# Nanobody variants against a DUF2218 protein

The target was a DUF2218 domain-containing protein from Actinomycetes.

Target sequence: MIESVATVTTDRPERYLKQLVSHLGREVDAEQSEDGHSGALIFSSGNCALSAEPGMLRLTARAQDDERLAAVETVVARHLVRFGEKDALVVVWSAAMEV

Starting nanobody sequence: QVQLQESGGGLVQPGGSLRLSCAASGFGVDGFFLSWVRQAPGEGREWVSSISLNDGGTYYADSVKGRFTIARDNVKNTLYLLMDSLKSDDTAVYYCARSLHRGFDFVSWGQGTQVTVSS

All structures and binding outcomes here were computed, and none was tested by experiment.

## CDR3 and its neighbours in CDR1

The first variant, Phe104Tyr, was a better predicted binder than the starting design. In the nanobody's CDR3 loop, Phe104 had rested against target residues Ser45, Glu67, Arg68 and Ala71. Tyrosine kept these contacts and added a hydrogen bond to Glu67, so the gain probably came from placing a hydroxyl near a carboxylate while preserving the ring. This variant became the reference, the best design so far and the basis for further changes.

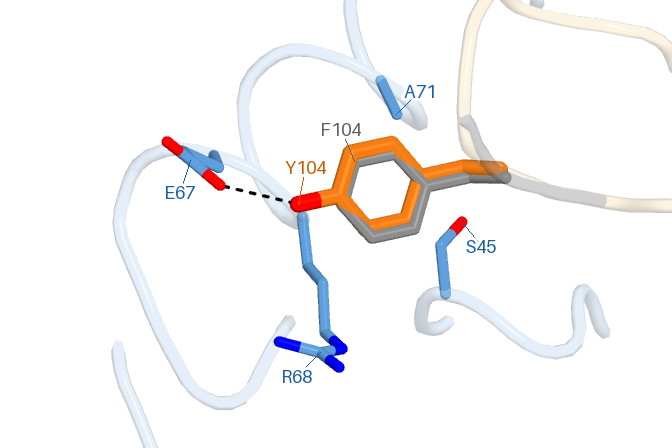
Phe104Tyr beside target Ser45, Glu67, Arg68 and Ala71, with the old side chain in gray, the new one in orange and target residues in blue. The close-ups each come from a single predicted structure, whose polar contacts are dashed; some don't hold up in repeat predictions, and the text doesn't count them.

With Phe32Tyr + Arg98Ile + Tyr104Gly, predicted binding was far weaker. In the reference, Phe32 of CDR1 lay against target Glu27, and Arg98 of CDR3 formed a salt bridge with the same residue. The variant could not be placed reliably on the target. Losing the charge at 98 and the ring at 104 were both plausible causes, but their effects could not be separated.

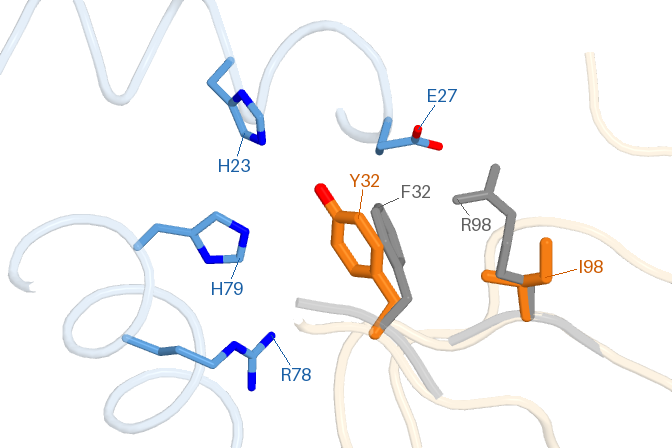
Phe32Tyr and Arg98Ile overlaid on the reference pose, with target His23, Glu27, Arg78 and His79.

Phe33Val + Tyr104Pro + Phe106Leu was strongly disfavored by the calculation. The nanobody's Phe33 and Phe106 had only grazed target Arg78 and Ser44, respectively, whereas Tyr104 had been well seated. Proline lacks an aromatic ring and restricts the backbone, which made it a reasonable suspect, although no dependable complex emerged to show what had happened.

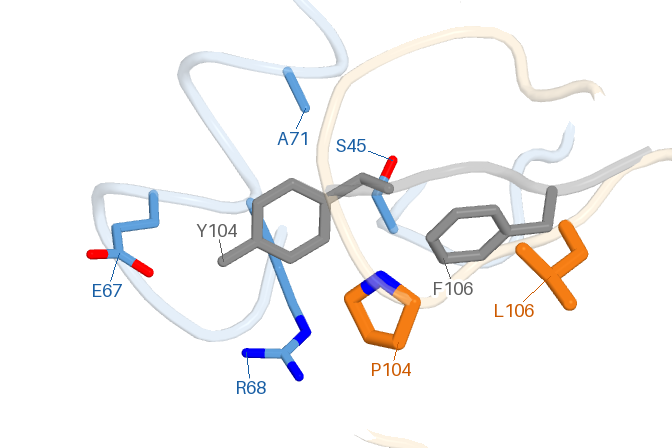
Tyr104Pro and Phe106Leu superimposed on the reference pose, with target Ser45, Glu67, Arg68 and Ala71.

The modelled interaction also became much weaker with Val29Leu + Arg102Pro + Phe106Pro. Neither Val29 in CDR1 nor Arg102 in CDR3 had made a consistent target contact, and Phe106 had been marginal, so direct contacts did not explain why the binding mode became uncertain. The two prolines may have distorted CDR3.

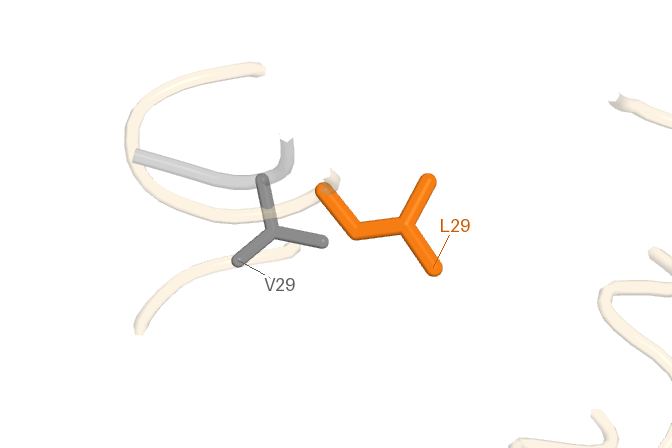
Val29Leu overlaid on the reference pose, with no target residue near enough to be drawn.

## Charged contacts and the target's Ser44–Ser45 loop

Arg98Tyr, made alone, sharply decreased predicted affinity. The nanobody's arginine had paired with Glu27 on a target helix, and with tyrosine there was no reliable docked arrangement. Tyrosine can donate a hydrogen bond but offers no positive charge, suggesting that the salt bridge was an important anchor.

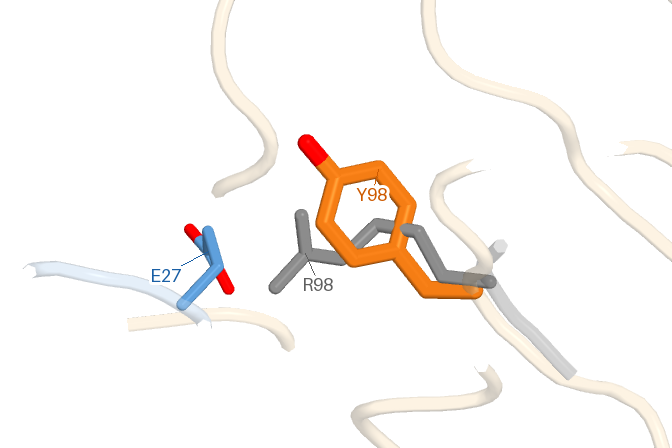
Arg98Tyr beside target Glu27.

The CDR1 change Asp30Glu gave a poorer predicted binder. Aspartate had only just reached target Arg82, while the longer glutamate lay against it and formed a salt bridge. These contacts did not account for the decline, and they showed that an added ion pair in a model need not improve the design as a whole.

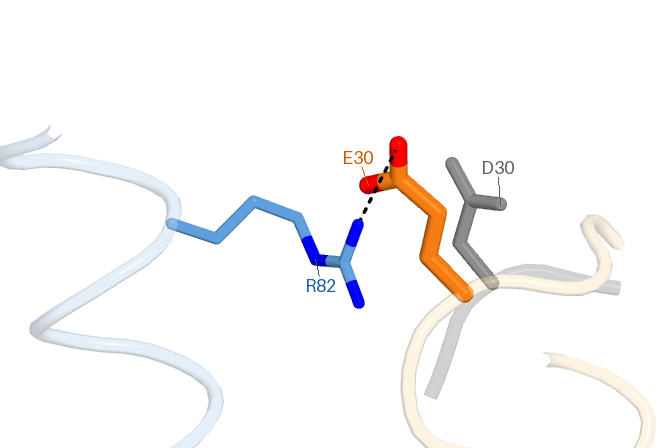
Asp30Glu beside target Arg82.

Predicted binding was far weaker after Asp105Leu. This CDR3 aspartate had nestled against target Phe43 and Ser45 and made hydrogen bonds with Ser44 and Ser45, including their backbone. Leucine is roughly similar in size, but its side chain cannot form hydrogen bonds. Loss of that polar network probably explained why the variant found no well-defined position.

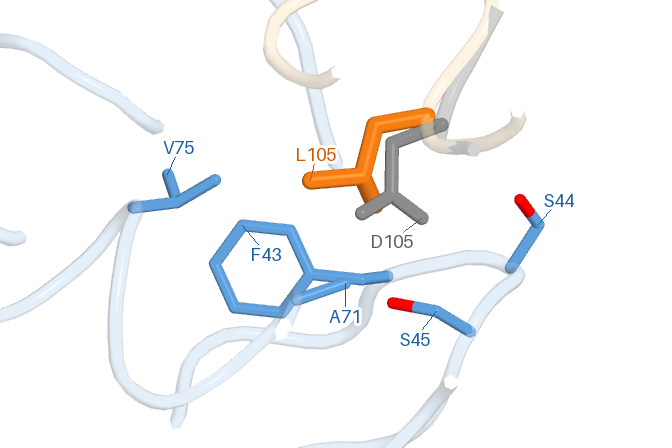
Asp105Leu placed on the reference pose, with target Phe43, Ser44, Ser45, Ala71 and Val75.

The calculation heavily disfavored Phe33Tyr + Arg98Ile + Phe106Tyr. Two of the changes added hydroxyls to nanobody rings at the fringe of the interface, and the other removed the charge that paired with target Glu27. No trustworthy complex was obtained. Given the result for Arg98Tyr, losing the arginine may have been enough, though the tyrosines could have contributed.

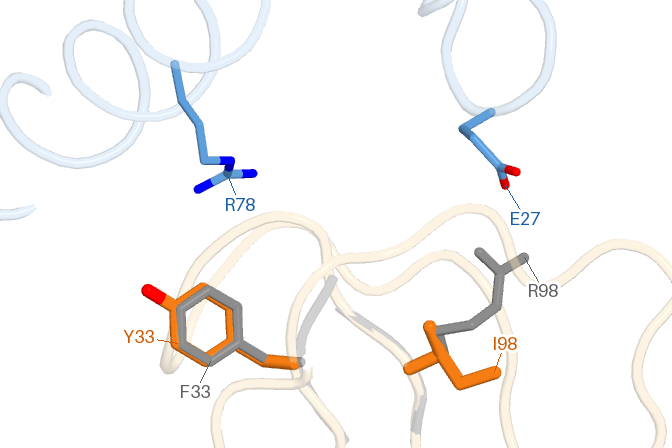
Phe33Tyr and Arg98Ile overlaid on the reference pose, with target Glu27 and Arg78.

Gly31Tyr + Phe33Glu + His101Gln produced a much poorer predicted binder. The backbone of nanobody Gly31 had formed a hydrogen bond to target Arg78, Phe33 had brushed the same arginine, and His101 had leaned on target Ala71 and Thr74. The new contacts could not be assigned with confidence. A bulky ring in place of glycine might have crowded CDR1, but this variant did not isolate that effect.

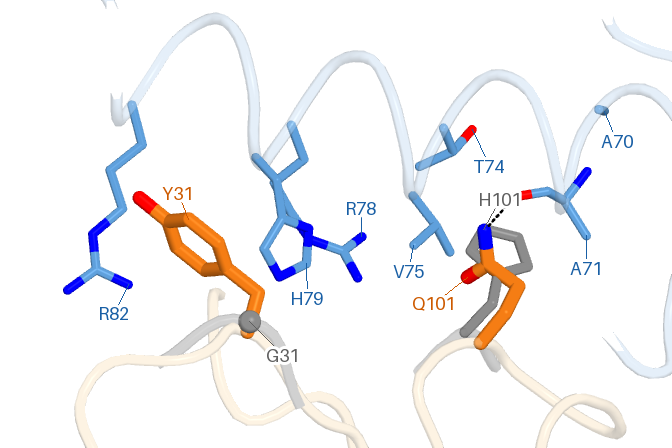
His101Gln and Gly31Tyr with target residues including Ala71, Thr74, Arg78 and Arg82.

With Asp105Trp, predicted affinity decreased steeply. A large indole replaced the small carboxylate that had engaged target Ser44 and Ser45, and the nanobody's placement became uncertain. Bulk may have played a part, but the smaller leucine had also fared badly, so the simplest shared explanation was the loss of aspartate's hydrogen bonds.

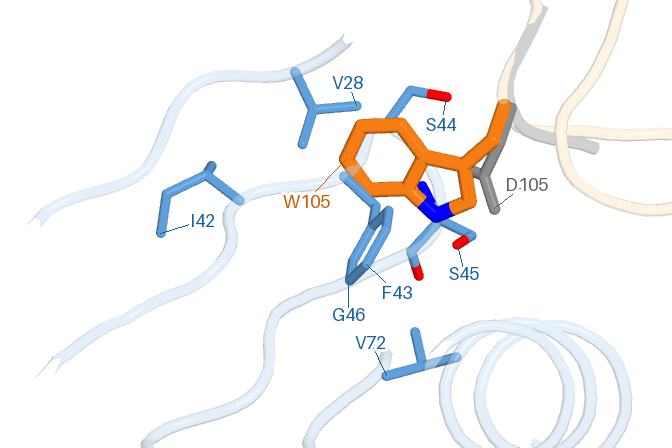
Asp105Trp superimposed on the reference pose, with target residues including Phe43, Ser44 and Ser45.

Val107Ile made the modelled interaction far weaker. Val107 in CDR3 had made only glancing contact with target Glu27 and Val28, yet one extra methylene left the variant without a credible binding mode. The contacts did not explain so large an effect. The reference still carried Phe104Tyr alone.

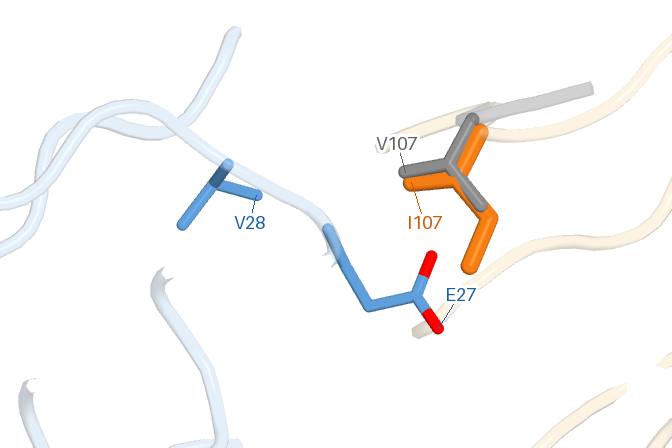
Val107Ile beside target Glu27 and Val28.

## CDR2 and the target's Arg78 and Arg82

Ser52Asp, in CDR2, increased predicted affinity. Serine had made no persistent contact, whereas aspartate formed a salt bridge with target Arg78. Nearby, nanobody Asp30 settled against target Arg82, and nanobody Asn54 gained a hydrogen bond to Arg78. The two arginines lay about one helical turn apart, forming a positive patch that an acidic side chain would be expected to suit. This variant became the reference.

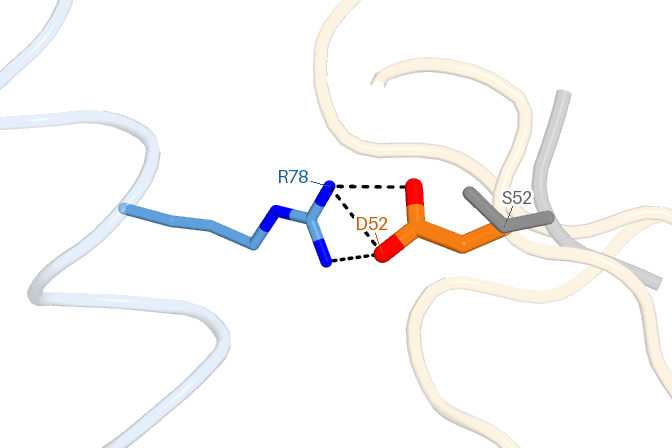
Ser52Asp beside target Arg78.

Asn54Asp + Gly103Lys + Tyr104Phe was favored over that reference by the calculation. Nanobody Asn54 had made hydrogen bonds to target Arg78 and Arg82, and aspartate now formed salt bridges with both while lying against Arg78. In CDR3, Gly103 had lacked a regular partner, but lysine reached target Glu67 and paired with its charge. The return to Phe104 preserved the ring's packing and gave up the hydrogen bond to Glu67.

Elsewhere in the nanobody, Gly31 gained a backbone hydrogen bond to target Arg78 and Phe33 closed against that arginine, while His101 lost contact with target Thr74. Better charge matching was a plausible reason for the improvement, although no single change could be credited. All three were carried into the new reference, together with Asp52.

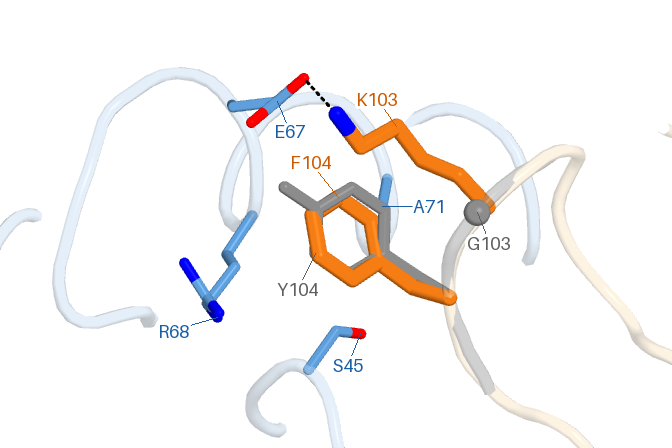
Tyr104Phe and Gly103Lys with target Ser45, Glu67, Arg68 and Ala71.

For Phe33Tyr + Asp54Asn + Arg98Asp, predicted binding was much weaker. The changes altered a ring resting on target Arg78, neutralized a partner of Arg78 and Arg82, and reversed the charge facing target Glu27. The resulting complex was too uncertain to interpret. Repulsion from Glu27 was possible, but neutral replacements of Arg98 had also accompanied large losses, so the missing salt bridge may have sufficed.

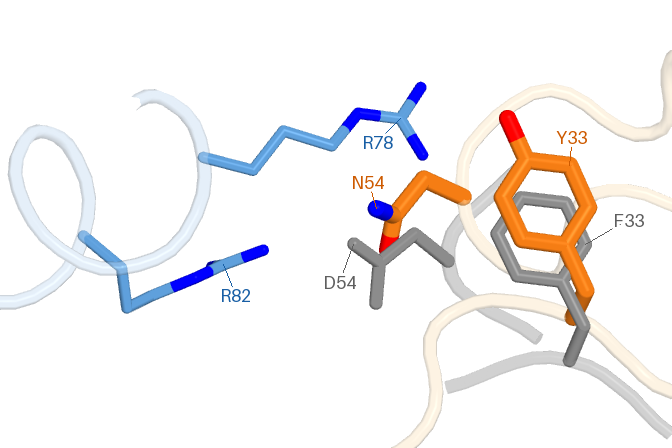
Asp54Asn and Phe33Tyr with target Arg78 and Arg82.

Asp54Gln left predicted affinity about the same. Glutamine only skimmed target Arg78 and Arg82, giving up the salt bridges, and the backbone hydrogen bond from nanobody Gly31 to Arg78 also disappeared. The charge at 54 thus seemed dispensable in this setting, perhaps because Asp30 and Asp52 already supplied acidic partners for the patch. The reference kept Asp54.

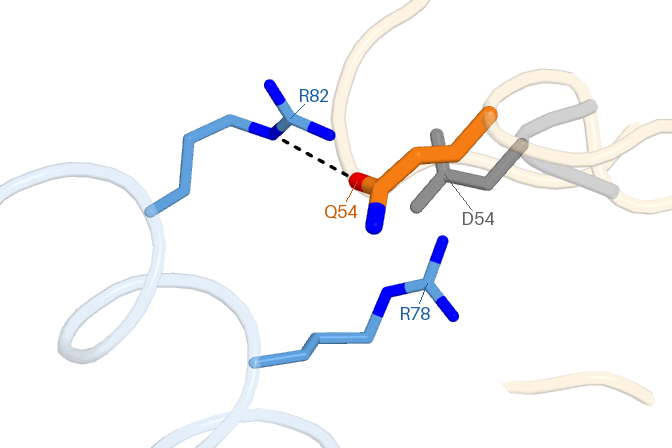
Asp54Gln beside target Arg78 and Arg82.

## CDR1 and CDR3 along the target's helical surface

Gly28Pro + Asp30Glu + Phe104Tyr made little difference to the modelled interaction. Nanobody position 28 had no lasting target contact as either glycine or proline. Asp30 had by now formed a salt bridge with target Arg82, and glutamate kept the packing but lost that bridge. Tyr104 restored the hydrogen bond to target Glu67. A loss at 30 may have offset a gain at 104, in line with the earlier single changes, or each may have mattered little here. The reference was retained.

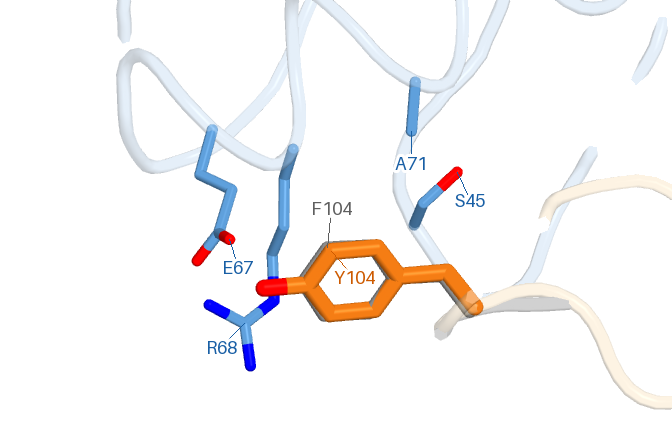
Phe104Tyr with target Ser45, Glu67, Arg68 and Ala71.

Leu100Ile was a far poorer predicted binder. Both side chains at this CDR3 position sat against the hydrophobic target residues Phe43 and Val75, but the surrounding contacts differed. Nanobody His101 gained contact with Val75, while Asp30 lost its packing against target Arg82, Gly31 its hydrogen bond to target Arg78, and Lys103 its packing against target Glu67. Isoleucine branches closer to the backbone than leucine and may have shifted how the loops were seated. The change was not kept.

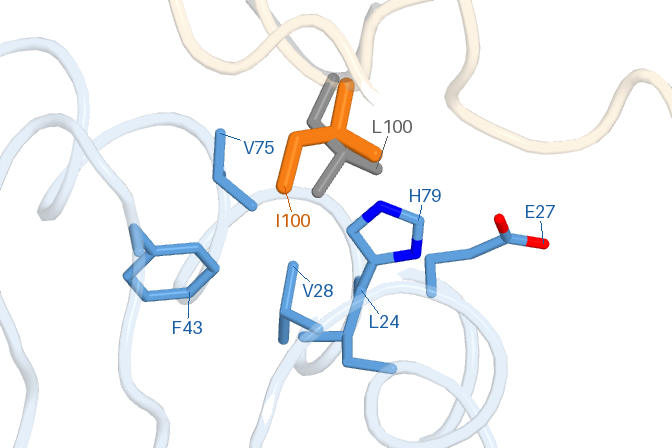
Leu100Ile among target Leu24, Glu27, Val28, Phe43, Val75 and His79.

## The interface as a whole

The best design overall differed from the start by Ser52Asp + Asn54Asp + Gly103Lys, with position 104 back at phenylalanine. It was a far better predicted binder than the starting nanobody, and its interface was modelled with confidence.

Final nanobody sequence: QVQLQESGGGLVQPGGSLRLSCAASGFGVDGFFLSWVRQAPGEGREWVSSIDLDDGGTYYADSVKGRFTIARDNVKNTLYLLMDSLKSDDTAVYYCARSLHRKFDFVSWGQGTQVTVSS

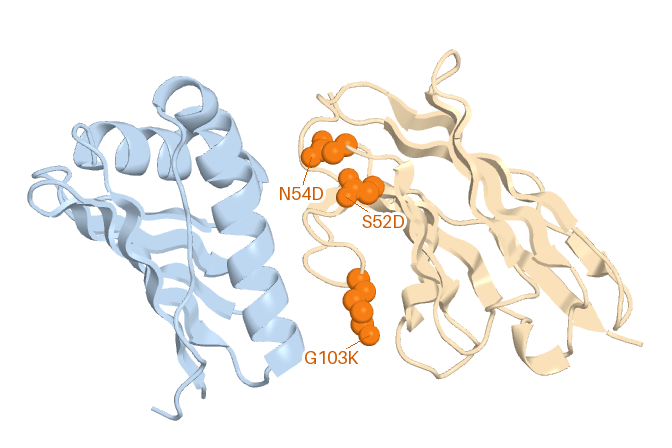
The final complex, with the target in pale blue, the nanobody in pale orange and side chains that differ from the start as orange spheres.

The predictions favored a binder anchored through CDR3, with arginine at 98 to pair with target Glu27, leucine at 100 against target Phe43 and Val75, and aspartate at 105 to hydrogen-bond with target Ser44 and Ser45. An aromatic ring at 104 suited the target surface around Glu67, Arg68 and Ala71. Tyrosine was preferred there in the starting design, but its advantage was unclear once Lys103 engaged Glu67.

Around this core, the calculation favored complementary charges. Aspartate at 52, facing target Arg78, had the clearest support, while lysine at 103 was introduced only as part of a favorable combination. Aspartate was the safer choice at 30, near target Arg82, and position 54 accepted either aspartate or glutamine.

The predictions argued against replacing the binder's Arg98, putting a hydrophobic side chain at 105, or assuming that isoleucine could stand in for Leu100 or Val107. With less certainty, because these changes came only in combinations, they also disfavored prolines in CDR3, removal of the ring at 104 and a bulky residue in place of Gly31.